# Mutational analysis of a nanobody interface on a restriction endonuclease

The nanobody covers a mixed surface of a restriction endonuclease: a greasy patch assembled from strands, helices and a loop, ringed by charged side chains, many of them lysines. Structures and outcomes alike come from computation; no effect on binding reported here has been measured. Residues are numbered sequentially along each chain shown.

Target, restriction endonuclease (possibly one domain of it): MILKDKYEIPKDLFDEAYDYANKSKRYTSNRHDFHKGGLSNKRQKMFEGKLGEKAVKMFFNDNNINYKEDSTNFDERDDYDFLLENNTISLKIDVKTRTEDFHIRTLEMVEQAKSHPKDIFISVRLYRETNTVELLGWFTFKDMIEKNQIENLGYLDNYVMYDSDLRPMEDFEKILTKFKSTS

Starting nanobody: QVQLVETGGGLVQAGGSLRLSCAASGRTSSIDSMAWFRQAPGTEREFVALILKQGIADYADSVKGRFVISRDNDKNMAYLQMNSLKSEDTAIYYCGARVDSEFPLPTKAAQYDYWGQGTQVTVSS

Predicted starting complex, target first:
């Protein structure tokens, strides 16, 4: 398994993420961030989330993984960020993006988990100054539910997974091998 | 180690409702997810809905907003409330269970360890 310490986001993927956030003017579902909120901040959070997704895309490409990306238009609720699928299994994956030194935990809104459940969450950290992303670790829906750490972070309940709750990215190899491209 | 029995199938008019039940017995504490699949003649088993022991559910797009899956862990039961039934809902409905799974949200039939015998649902126009 190829895993880089940090993923430098290339210009073409950076521009794609920027264009996505710049064109999206609707309310974003990115309510999980502990951030001083305002209308100007919503586009920045969408952009940062997309940069996190681009890093995971680079990781999958480096490992020759067959995946589908969410093709929903800018206004629609995402069903998944990535889908790993073969004839016998399918796994819906979300990427949870955090900024450097901003957050020590990964959040999933309880109502989002109920309405759009995912199999796997990949926690990543964006370093804004260098546009680099670190893959911190991962957890399953089952890990989150069984841990059952729920916090009300203002007005919404969230499942919380701390850095110590994450599975190391090295253990993700067992997932990747099920979906490798075979030409 | 797990036995599943479906009940509640039958004939119903289009636009009508029907409730299916699935009774689990045996090593039921190992069940992570229960699901309904359906199979029309000449087709493969199609995912309909799944539910976890925590009550979190997922649905196939074709049934969202019409079908509701529920689970009673104390009685080891899963239920499928089918509303606004259409002729294309006609199929044999199978209850499936997945045990001891790292990924309890499976939408492929091959991911389920145990199956019931099925119950026929027929929707007349």
């Amino acid at each position: 398994m190829i895993l880089k310490d940090k993923y430098e986001i290339p210009k073409d993927l950076f521009d794609e993420a920027y264009d996505y956030a710049n064109k999206s003017k609707r309310y974003t579902s990115n309510r999980h961030d502990f951030h001083k909120g305002g209308l100007s901040n919503k586009r920045q959070k969408m952009f940062e989330g997309k940069l996190g997704e681009k890093a995971v895309k680079m990781f999958f490409n480096d490992n020759n993984i067959n995946y589908k990306e969410d093709s929903t238009n800018f206004d629609e609720r995402d069903d998944y960020d990535f889908l790993l699928e073969n004839n016998t299994i399918s796994l819906k994956i979300d990427v949870k993006t955090r900024t450097e030194d901003f957050h020590i935990r990964t959040l999933e809104m309880v109502e989002q988990a109920k309405s759009h459940p995912k199999d796997i969450f990949i926690s990543v950290r964006l370093y804004r100054e260098t546009n680099t992303v670190e893959l911190l670790g991962w957890f399953t829906f089952k890990d989150m539910i069984e841990k059952n750490q729920i916090e009300n972070l203002g007005y919404l309940d969230n499942y919380v997974m701390y850095d110590s709750d994450l599975r190391p990215m090295e253990d993700f190899e067992k997932i990747l091998t099920k979906f490798k491209s075979t030409s | 180690q797990v036995q599943l029995v479906e009940t509640g199938g039958g004939l119903v008019q289009a636009g009508g409702s029907l409730r299916l039940s699935c009774a689990a017995s045996g090593r039921t504490s190992s069940i992570d997810s229960m699901a309904w699949f359906r199979q029309a003649p000449g087709t493969e088993r199609e995912f309909v809905a799944l539910i976890l022991k925590q009550g979190i559910a997922d649905y196939a797009d074709s049934v969202k907003g019409r079908f509701v899956i529920s689970r009673d862990n104390d009685k080891n039961m899963a239920y499928l409330q089918m509303n606004s039934l259409k002729s294309e809902d006609t199929a044999i409905y199978y209850c499936g269970a997945r045990v001891d799974s790292e990924f309890p949200l499976p939408t492929k039939a091959a991911q389920y360890d145990y199956w019931g015998q099925g119950t026929q649902v027929t929707v007349s126009s």

In the starting model, binder Phe103, in CDR3, fills the greasy patch formed by target Leu91, Ile120, Thr140 and Ile175. Nearby, binder Leu105 lies along the target loop Pro117–Asp119, and binder Lys108 pairs with target Glu85. From CDR2, binder Leu52 and Ile56 cover target Phe141, while Asp58 pairs with target Lys92. Binder Asp32, in CDR1, pairs with target Lys142, and Glu102, in CDR3, with target Arg167. Each design below is compared with the incumbent, the best design so far, which at first is the starting nanobody.

## 1. Asp32→Thr and Gln111→Lys

This design combines a CDR1 mutation, Asp32→Thr, with a CDR3 mutation, Gln111→Lys. It ranks far worse than the incumbent, which is retained. Asp32 forms a salt bridge with target Lys142, and Gln111 lies against target Thr88 and Ile89. The new complex has no reliable modelled pose, so its contacts cannot be read. Losing the negative charge opposite Lys142 is a plausible cause, but the two mutations are not separated.

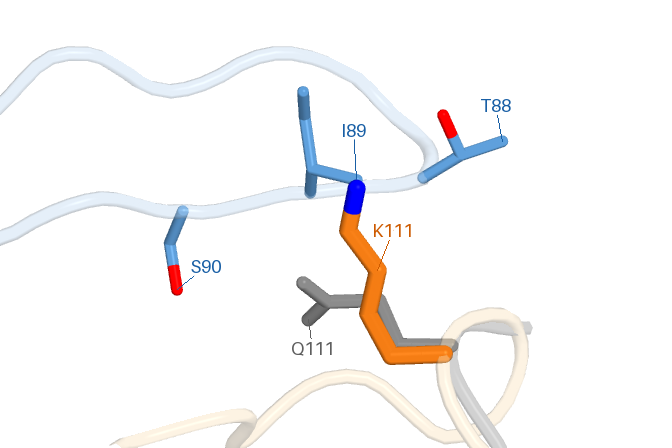
Gln111→Lys laid onto the earlier design's pose, near target Thr88, Ile89 and Ser90, with the old side chain gray, the new one orange and target residues blue. Here and below, any dashes link polar atoms that lie close in one sampled model; the description keeps to bonds found in a majority of the models.

## 2. Thr107→Arg

The single CDR3 mutation Thr107→Arg ranks better and becomes the incumbent. Thr107 hydrogen-bonds to target Ser90. Arg107 gives that up for a salt bridge with target Asp119, while its long chain lies along target Lys92. The two positive charges sit close together, which should cost something; the pairing with Asp119 probably outweighs it.

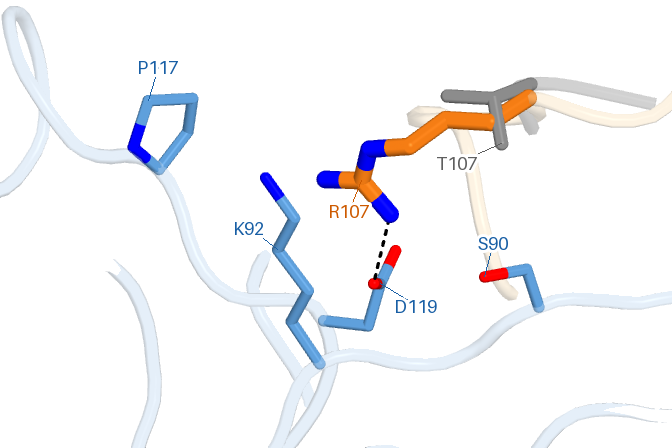
Thr107→Arg beside target Ser90, Lys92, Pro117 and Asp119.

## 3. Phe103→Glu and Lys108→Arg

Two CDR3 mutations, Phe103→Glu and Lys108→Arg, are tested together. The design ranks far worse, and the incumbent stands. Phe103 occupies the greasy patch of target Leu91, Ile120, Thr140 and Ile175; Lys108 pairs with target Glu85 and lies over Thr88, Ile89 and Ser90. Neither new contact can be described, because the model settles on no dependable pose. A charged Glu is likely a poor substitute for Phe in a greasy patch, whereas Arg at least keeps the positive charge of Lys. The pair leaves their shares unresolved.

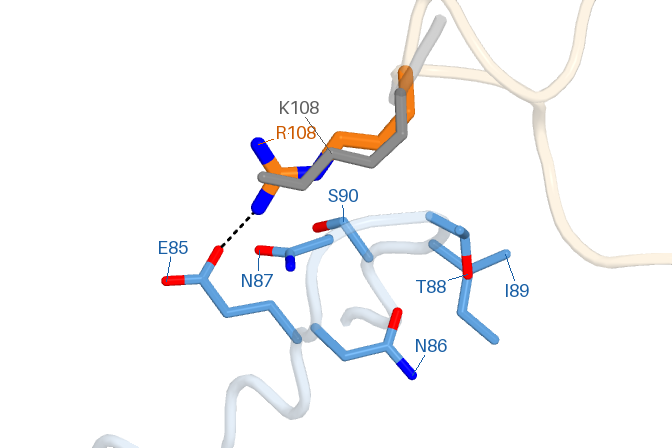
Lys108→Arg near target Glu85, Asn86, Asn87, Thr88, Ile89 and Ser90.

## 4. Ile56→Met and Leu105→Pro

Here Ile56→Met in CDR2 accompanies Leu105→Pro in CDR3. Far worse is the ranking, and the incumbent is unchanged. Ile56 nestles against target Lys114, Pro117 and Phe141, and Leu105 covers Pro117, Lys118, Asp119 and Phe141. The modelled placement of the new complex is too uncertain to interpret. Proline's smaller, rigid side chain may fail to replace Leu, but this design cannot say which mutation matters more.

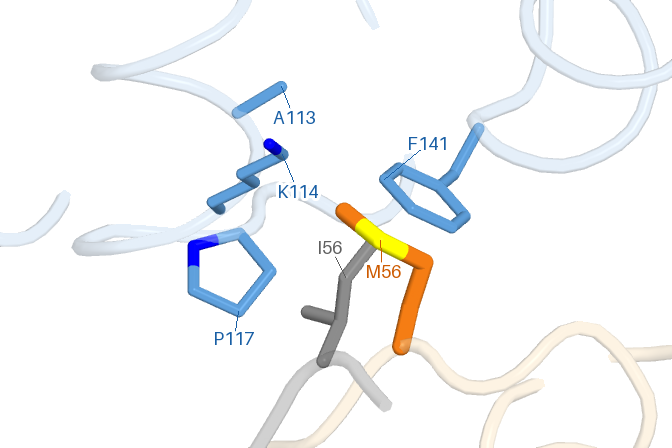
Ile56→Met near target Ala113, Lys114, Pro117 and Phe141.

## 5. Ser101→Asp

Ser101→Asp, in CDR3, ranks about level with the incumbent and is not carried forward. Before and after, the backbone of residue 101 hydrogen-bonds to target Lys142. Since the side chain does not make that bond, exchanging it plausibly changes little.

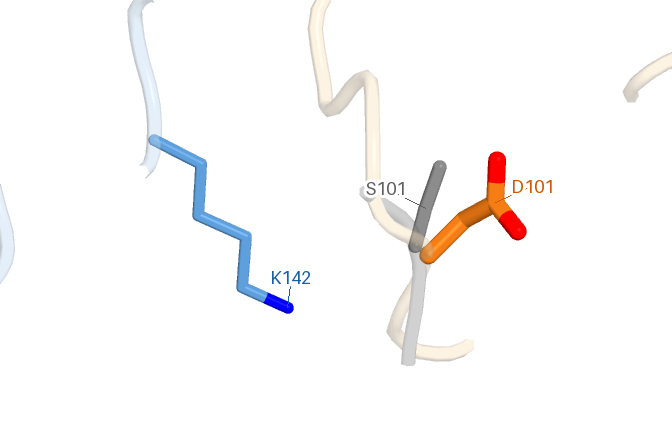
Ser101→Asp beside target Lys142.

## 6. Phe103→Tyr

With Phe103→Tyr, the ranking is essentially unchanged, and the incumbent stays. Tyr103 still lies against target Leu91 and Thr140 but loses Ile120 and Ile175. Next to it, binder Pro104 exchanges target Lys142 for Asp119, and the backbone of Leu105 gains a hydrogen bond to Asp119. Keeping an aromatic ring in the patch probably preserves most of what Phe103 provides.

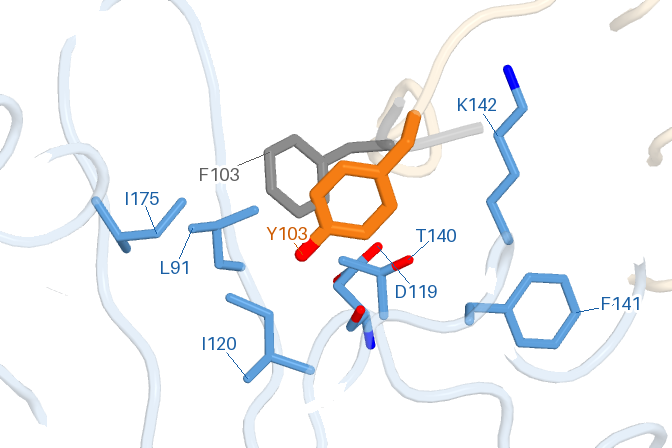
Phe103→Tyr among target Leu91, Asp119, Ile120, Thr140, Phe141, Lys142 and Ile175.

## 7. Leu105→Ser

Leu105→Ser is the only mutation in this design, which ranks far worse and leaves the incumbent in place. Leu105 covers target Pro117, Lys118, Asp119 and Phe141. With Ser, the model finds no trustworthy binding pose. The likely reason is size and polarity: Ser is too small and too polar to replace the greasy cover that Leu lays over Pro117 and Phe141.

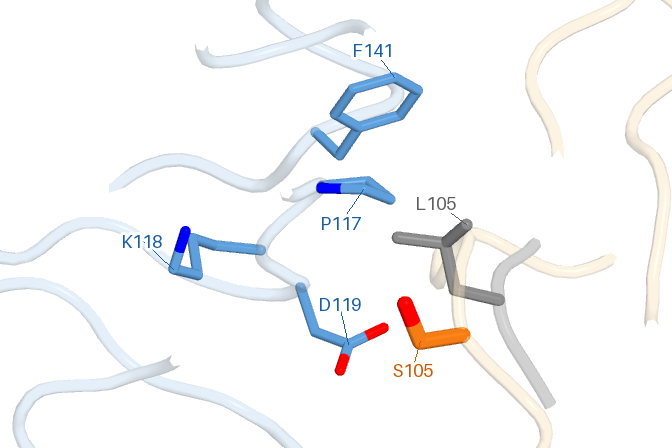
Leu105→Ser near target Pro117, Lys118, Asp119 and Phe141.

## 8. Leu105→Met and Arg107→Gln

Leu105→Met and Arg107→Gln, both in CDR3, together rank worse than the incumbent, which is kept. Met105 touches target Pro117 and Asp119 and gains a backbone hydrogen bond to Asp119, but loses Lys118 and Phe141. Gln107 only grazes Ser90 and Lys92. Binder Pro104 also leaves target Lys142. Uncharged Gln cannot keep Arg107's salt bridge with Asp119, a probable contributor, though the effect of Met105 is not isolated.

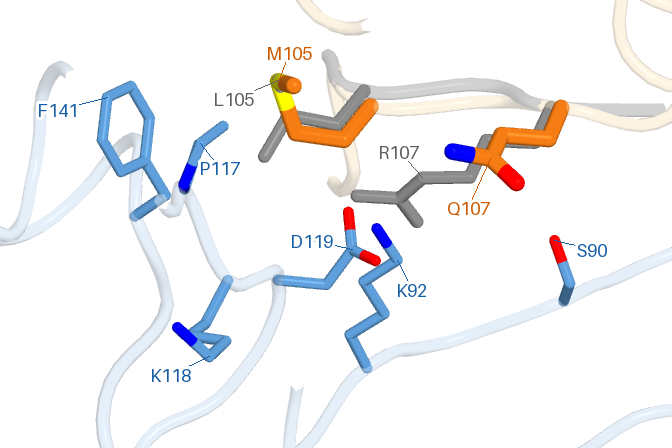
Leu105→Met and Arg107→Gln near target Ser90, Lys92, Pro117, Lys118, Asp119 and Phe141.

## 9. Ser29→Phe and Gln54→Ile

This design joins Ser29→Phe in CDR1 to Gln54→Ile in CDR2. It ranks better and is the new incumbent. Residue 29 has no steady target contact in either form, and Ile54 touches target Ile145 more lightly than Gln54 did. Elsewhere, Phe103 reaches Asp119, and Pro104 moves from Lys142 to Ile89 and Leu91, while Ser101 loses its backbone hydrogen bond to Lys142. These mixed shifts do not clearly explain the gain, and neither mutation can claim it alone.

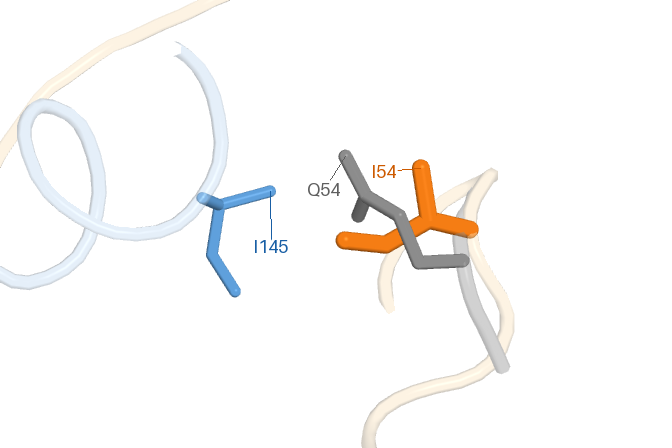
Gln54→Ile beside target Ile145.

## 10. Ala57→Thr and Pro104→Tyr

Ala57→Thr in CDR2 and Pro104→Tyr in CDR3 make up this design. It ranks worse, so the incumbent remains. Thr57 keeps the same faint contact with target Lys114 and Pro117 as Ala57, and Tyr104 lies against the same Ile89, Leu91 and Asp119 as Pro104. Around them, Phe103 and Leu105 both lose contact with Asp119. The larger Tyr may disturb its neighbors, but the pair does not prove it.

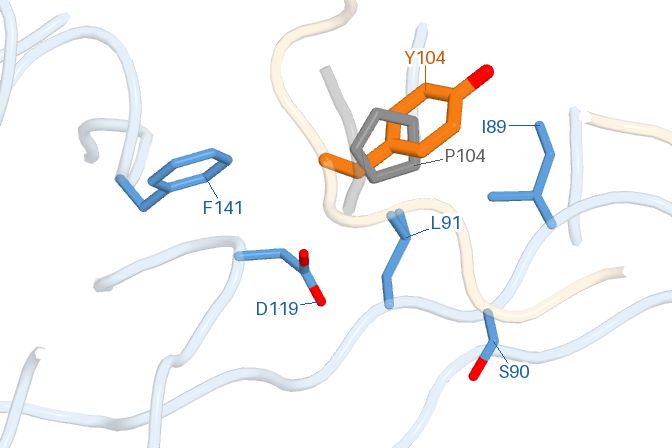
Pro104→Tyr near target Ile89, Ser90, Leu91, Asp119 and Phe141.

## 11. Pro104→Asp and Leu105→Phe

Neighboring CDR3 residues change together: Pro104→Asp and Leu105→Phe. The result ranks far worse, and the incumbent holds. Pro104 rests on target Ile89, Leu91 and Asp119; Leu105 touches Pro117, Asp119 and Phe141, with a backbone hydrogen bond to Asp119. No firm pose emerges for the new pair. A negative Asp close to greasy residues and negative Asp119 is probably unwelcome, but the share due to Phe105 is unknown.

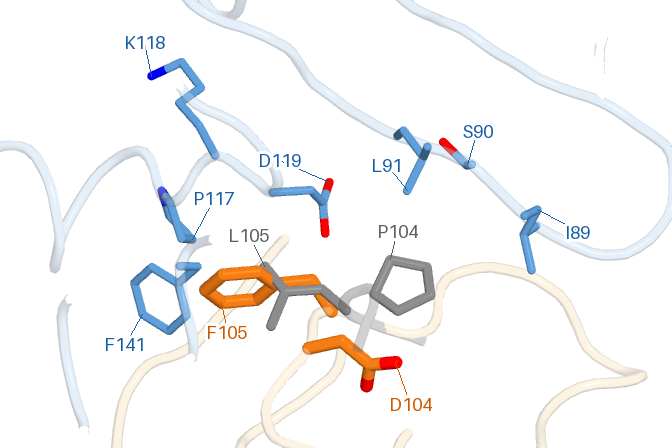
Pro104→Asp and Leu105→Phe laid onto the earlier design's pose, near target Ile89, Ser90, Leu91, Pro117, Lys118, Asp119 and Phe141.

## 12. Leu52→Tyr and Ser101→Asn

Leu52→Tyr, in CDR2, is paired with Ser101→Asn, in CDR3. Together they rank better and become the incumbent. Tyr52 still covers target Phe141, and the backbone of Asn101 hydrogen-bonds to Lys142, which Ser101 only brushed. Binder Asp32 now pairs with Lys142, and Glu102 with Arg167 and Lys174, although Lys64 loses its salt bridge with Asp79 and Phe103 its contact with Asp119. The added charge pairs may account for the gain; credit between the two mutations stays open.

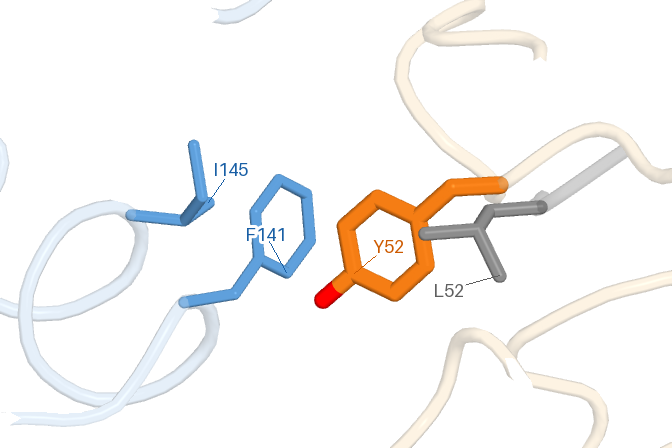
Leu52→Tyr near target Phe141 and Ile145.

## 13. Ala109→Glu

Ala109→Glu, in CDR3, ranks about the same, and the incumbent is not replaced. Neither Ala109 nor Glu109 has a steady target contact. A side chain that does not engage the target plausibly has little influence, even when it gains a charge.

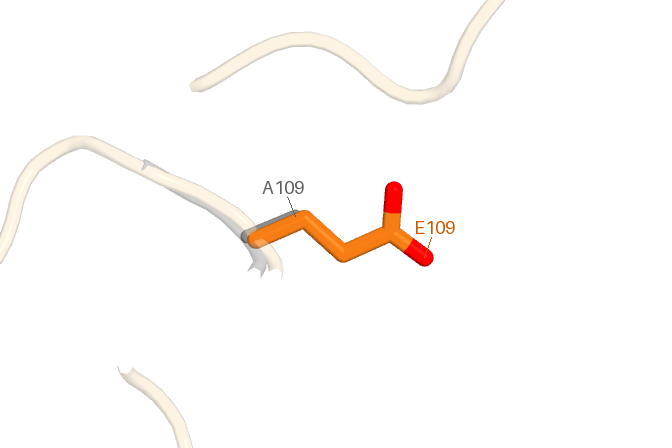
Ala109→Glu, with no target residue close enough to be drawn.

## 14. Ala57→Thr and Arg98→Gly

In this design Ala57→Thr joins Arg98→Gly, the latter in CDR3. It ranks worse, and the incumbent continues. Residue 57 keeps its slight contact with target Lys114 and Pro117, and residue 98 touches nothing steadily in either form. Leu105 gains Pro117, and the Arg107 side chain hydrogen-bonds to the backbone of Ser90, yet the salt bridges Asp32–Lys142 and Glu102–Arg167 disappear. Their loss may explain the decline, without showing which mutation causes it.

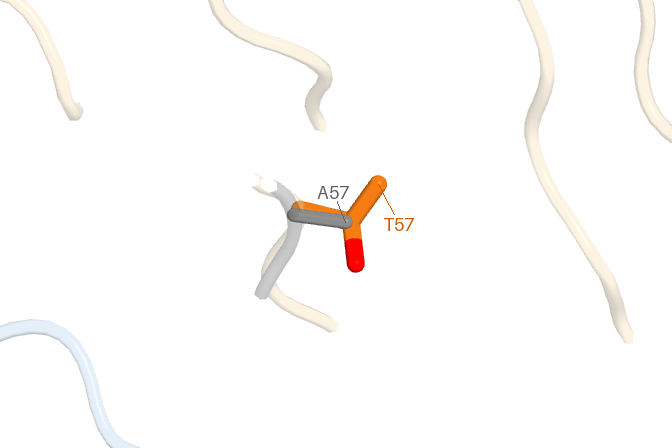
Ala57→Thr, with no target residue close enough to be drawn.

## 15. Pro106→Ala

Pro106→Ala, a lone CDR3 mutation, ranks worse than the incumbent, which is retained. Neither Pro106 nor Ala106 makes a steady target contact, and the one recorded shift, Leu105 gaining target Pro117, looks favorable if anything. The contacts therefore do not explain this result.

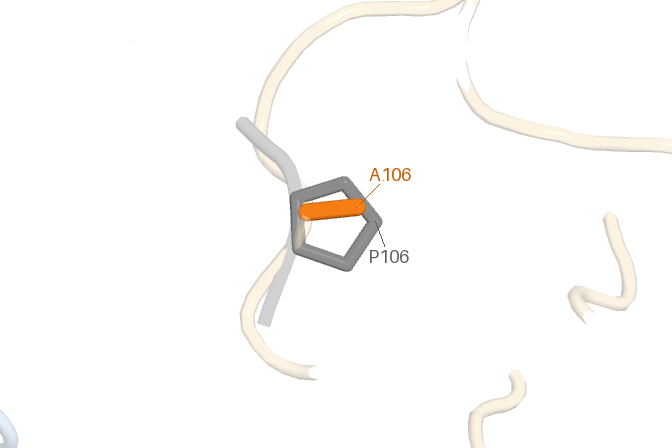
Pro106→Ala, with no target residue close enough to be drawn.

## 16. Asp58→Glu and Phe103→Met

Asp58→Glu in CDR2 is combined with Phe103→Met in CDR3. This design ranks worse, leaving the incumbent as it was. Glu58 keeps the salt bridge with target Lys92 but loses contact with Pro117. Met103 touches Ile89 instead of Leu91, Ile120, Thr140 and Ile175, and Asp32 loses its pairing with Lys142. Met is greasy but has no aromatic ring, which may be why it fills the patch less well; Glu58 could also contribute.

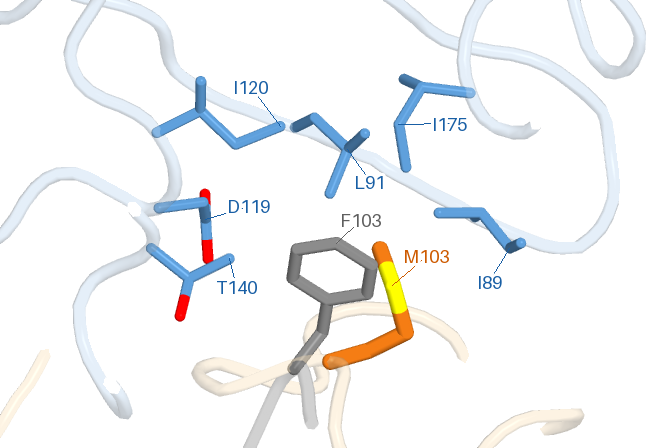
Phe103→Met near target Ile89, Leu91, Asp119, Ile120, Thr140 and Ile175.

## 17. Lys53→Val and Pro106→Ala

Lys53→Val, in CDR2, accompanies Pro106→Ala. The design ranks about level with the incumbent and does not displace it. Neither position has a steady target contact before or after, and Leu105 again gains Pro117. Pro106→Ala alone ranks worse, so Lys53→Val may offset it, but the contacts show no reason.

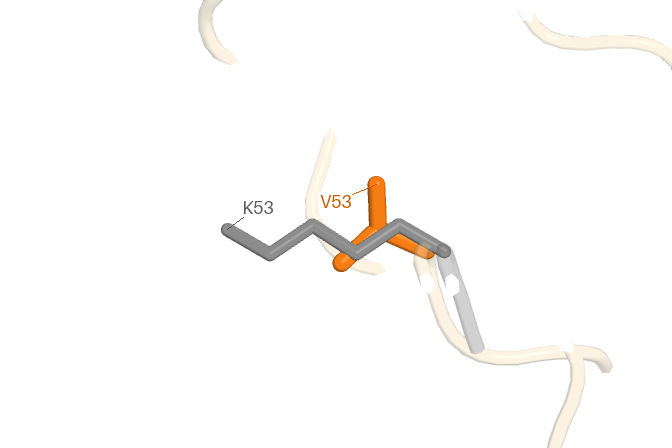
Lys53→Val, with no target residue close enough to be drawn.

## The best design

The best design carries Ser29→Phe, Leu52→Tyr, Gln54→Ile, Ser101→Asn and Thr107→Arg, and ranks far better than the starting nanobody. Its modelled interface is confident. Phe103 fills the greasy patch, and Arg107 pairs with target Asp119 while its side chain also hydrogen-bonds to the backbone of Pro117.

Final nanobody: QVQLVETGGGLVQAGGSLRLSCAASGRTFSIDSMAWFRQAPGTEREFVALIYKIGIADYADSVKGRFVISRDNDKNMAYLQMNSLKSEDTAIYYCGARVDNEFPLPRKAAQYDYWGQGTQVTVSS

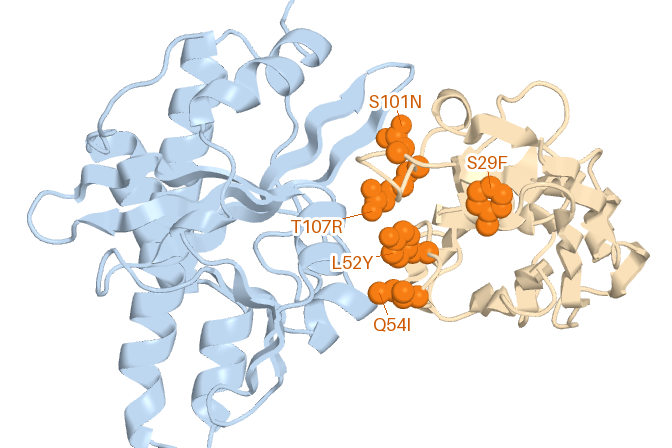
The whole final complex, target pale blue and binder pale orange, with side chains that differ from the start shown as orange spheres.

## What this target wants from a binder

The predictions favor an aromatic side chain at binder position 103, facing target Leu91, Ile120, Thr140 and Ile175. Phe and Tyr rank alike there; Glu and Met appear only in poorer pairs. At 105 they favor Leu over target Phe141 and the neighboring loop. Ser alone is far worse, while Met, Pro and Phe each come with a second mutation, so their own costs are uncertain.

At 107, a positive Arg that can reach target Asp119 is favored over Thr, despite nearby Lys92. Negative charges at 32, 58 and 102 suit target Lys142, Lys92 and the Arg167–Lys174 pair, and Lys108 suits Glu85; these roles rest mainly on modelled contacts, since no mutation tests them alone. At 52, Tyr over target Phe141 is compatible with the best ranking, as are Ile54 and Phe29, though each arrives with a partner.

Position 101 tolerates a change of side chain, since its bond to Lys142 comes from the backbone. Pro104 is best left alone: both designs that alter it rank lower, though never by that change alone. Contact is not the whole story either, as Pro106 touches nothing steadily, yet replacing it with Ala alone ranks worse. Above all, the predictions advise against putting a small polar residue at 105, and more tentatively against a negative charge in the greasy patch at 103.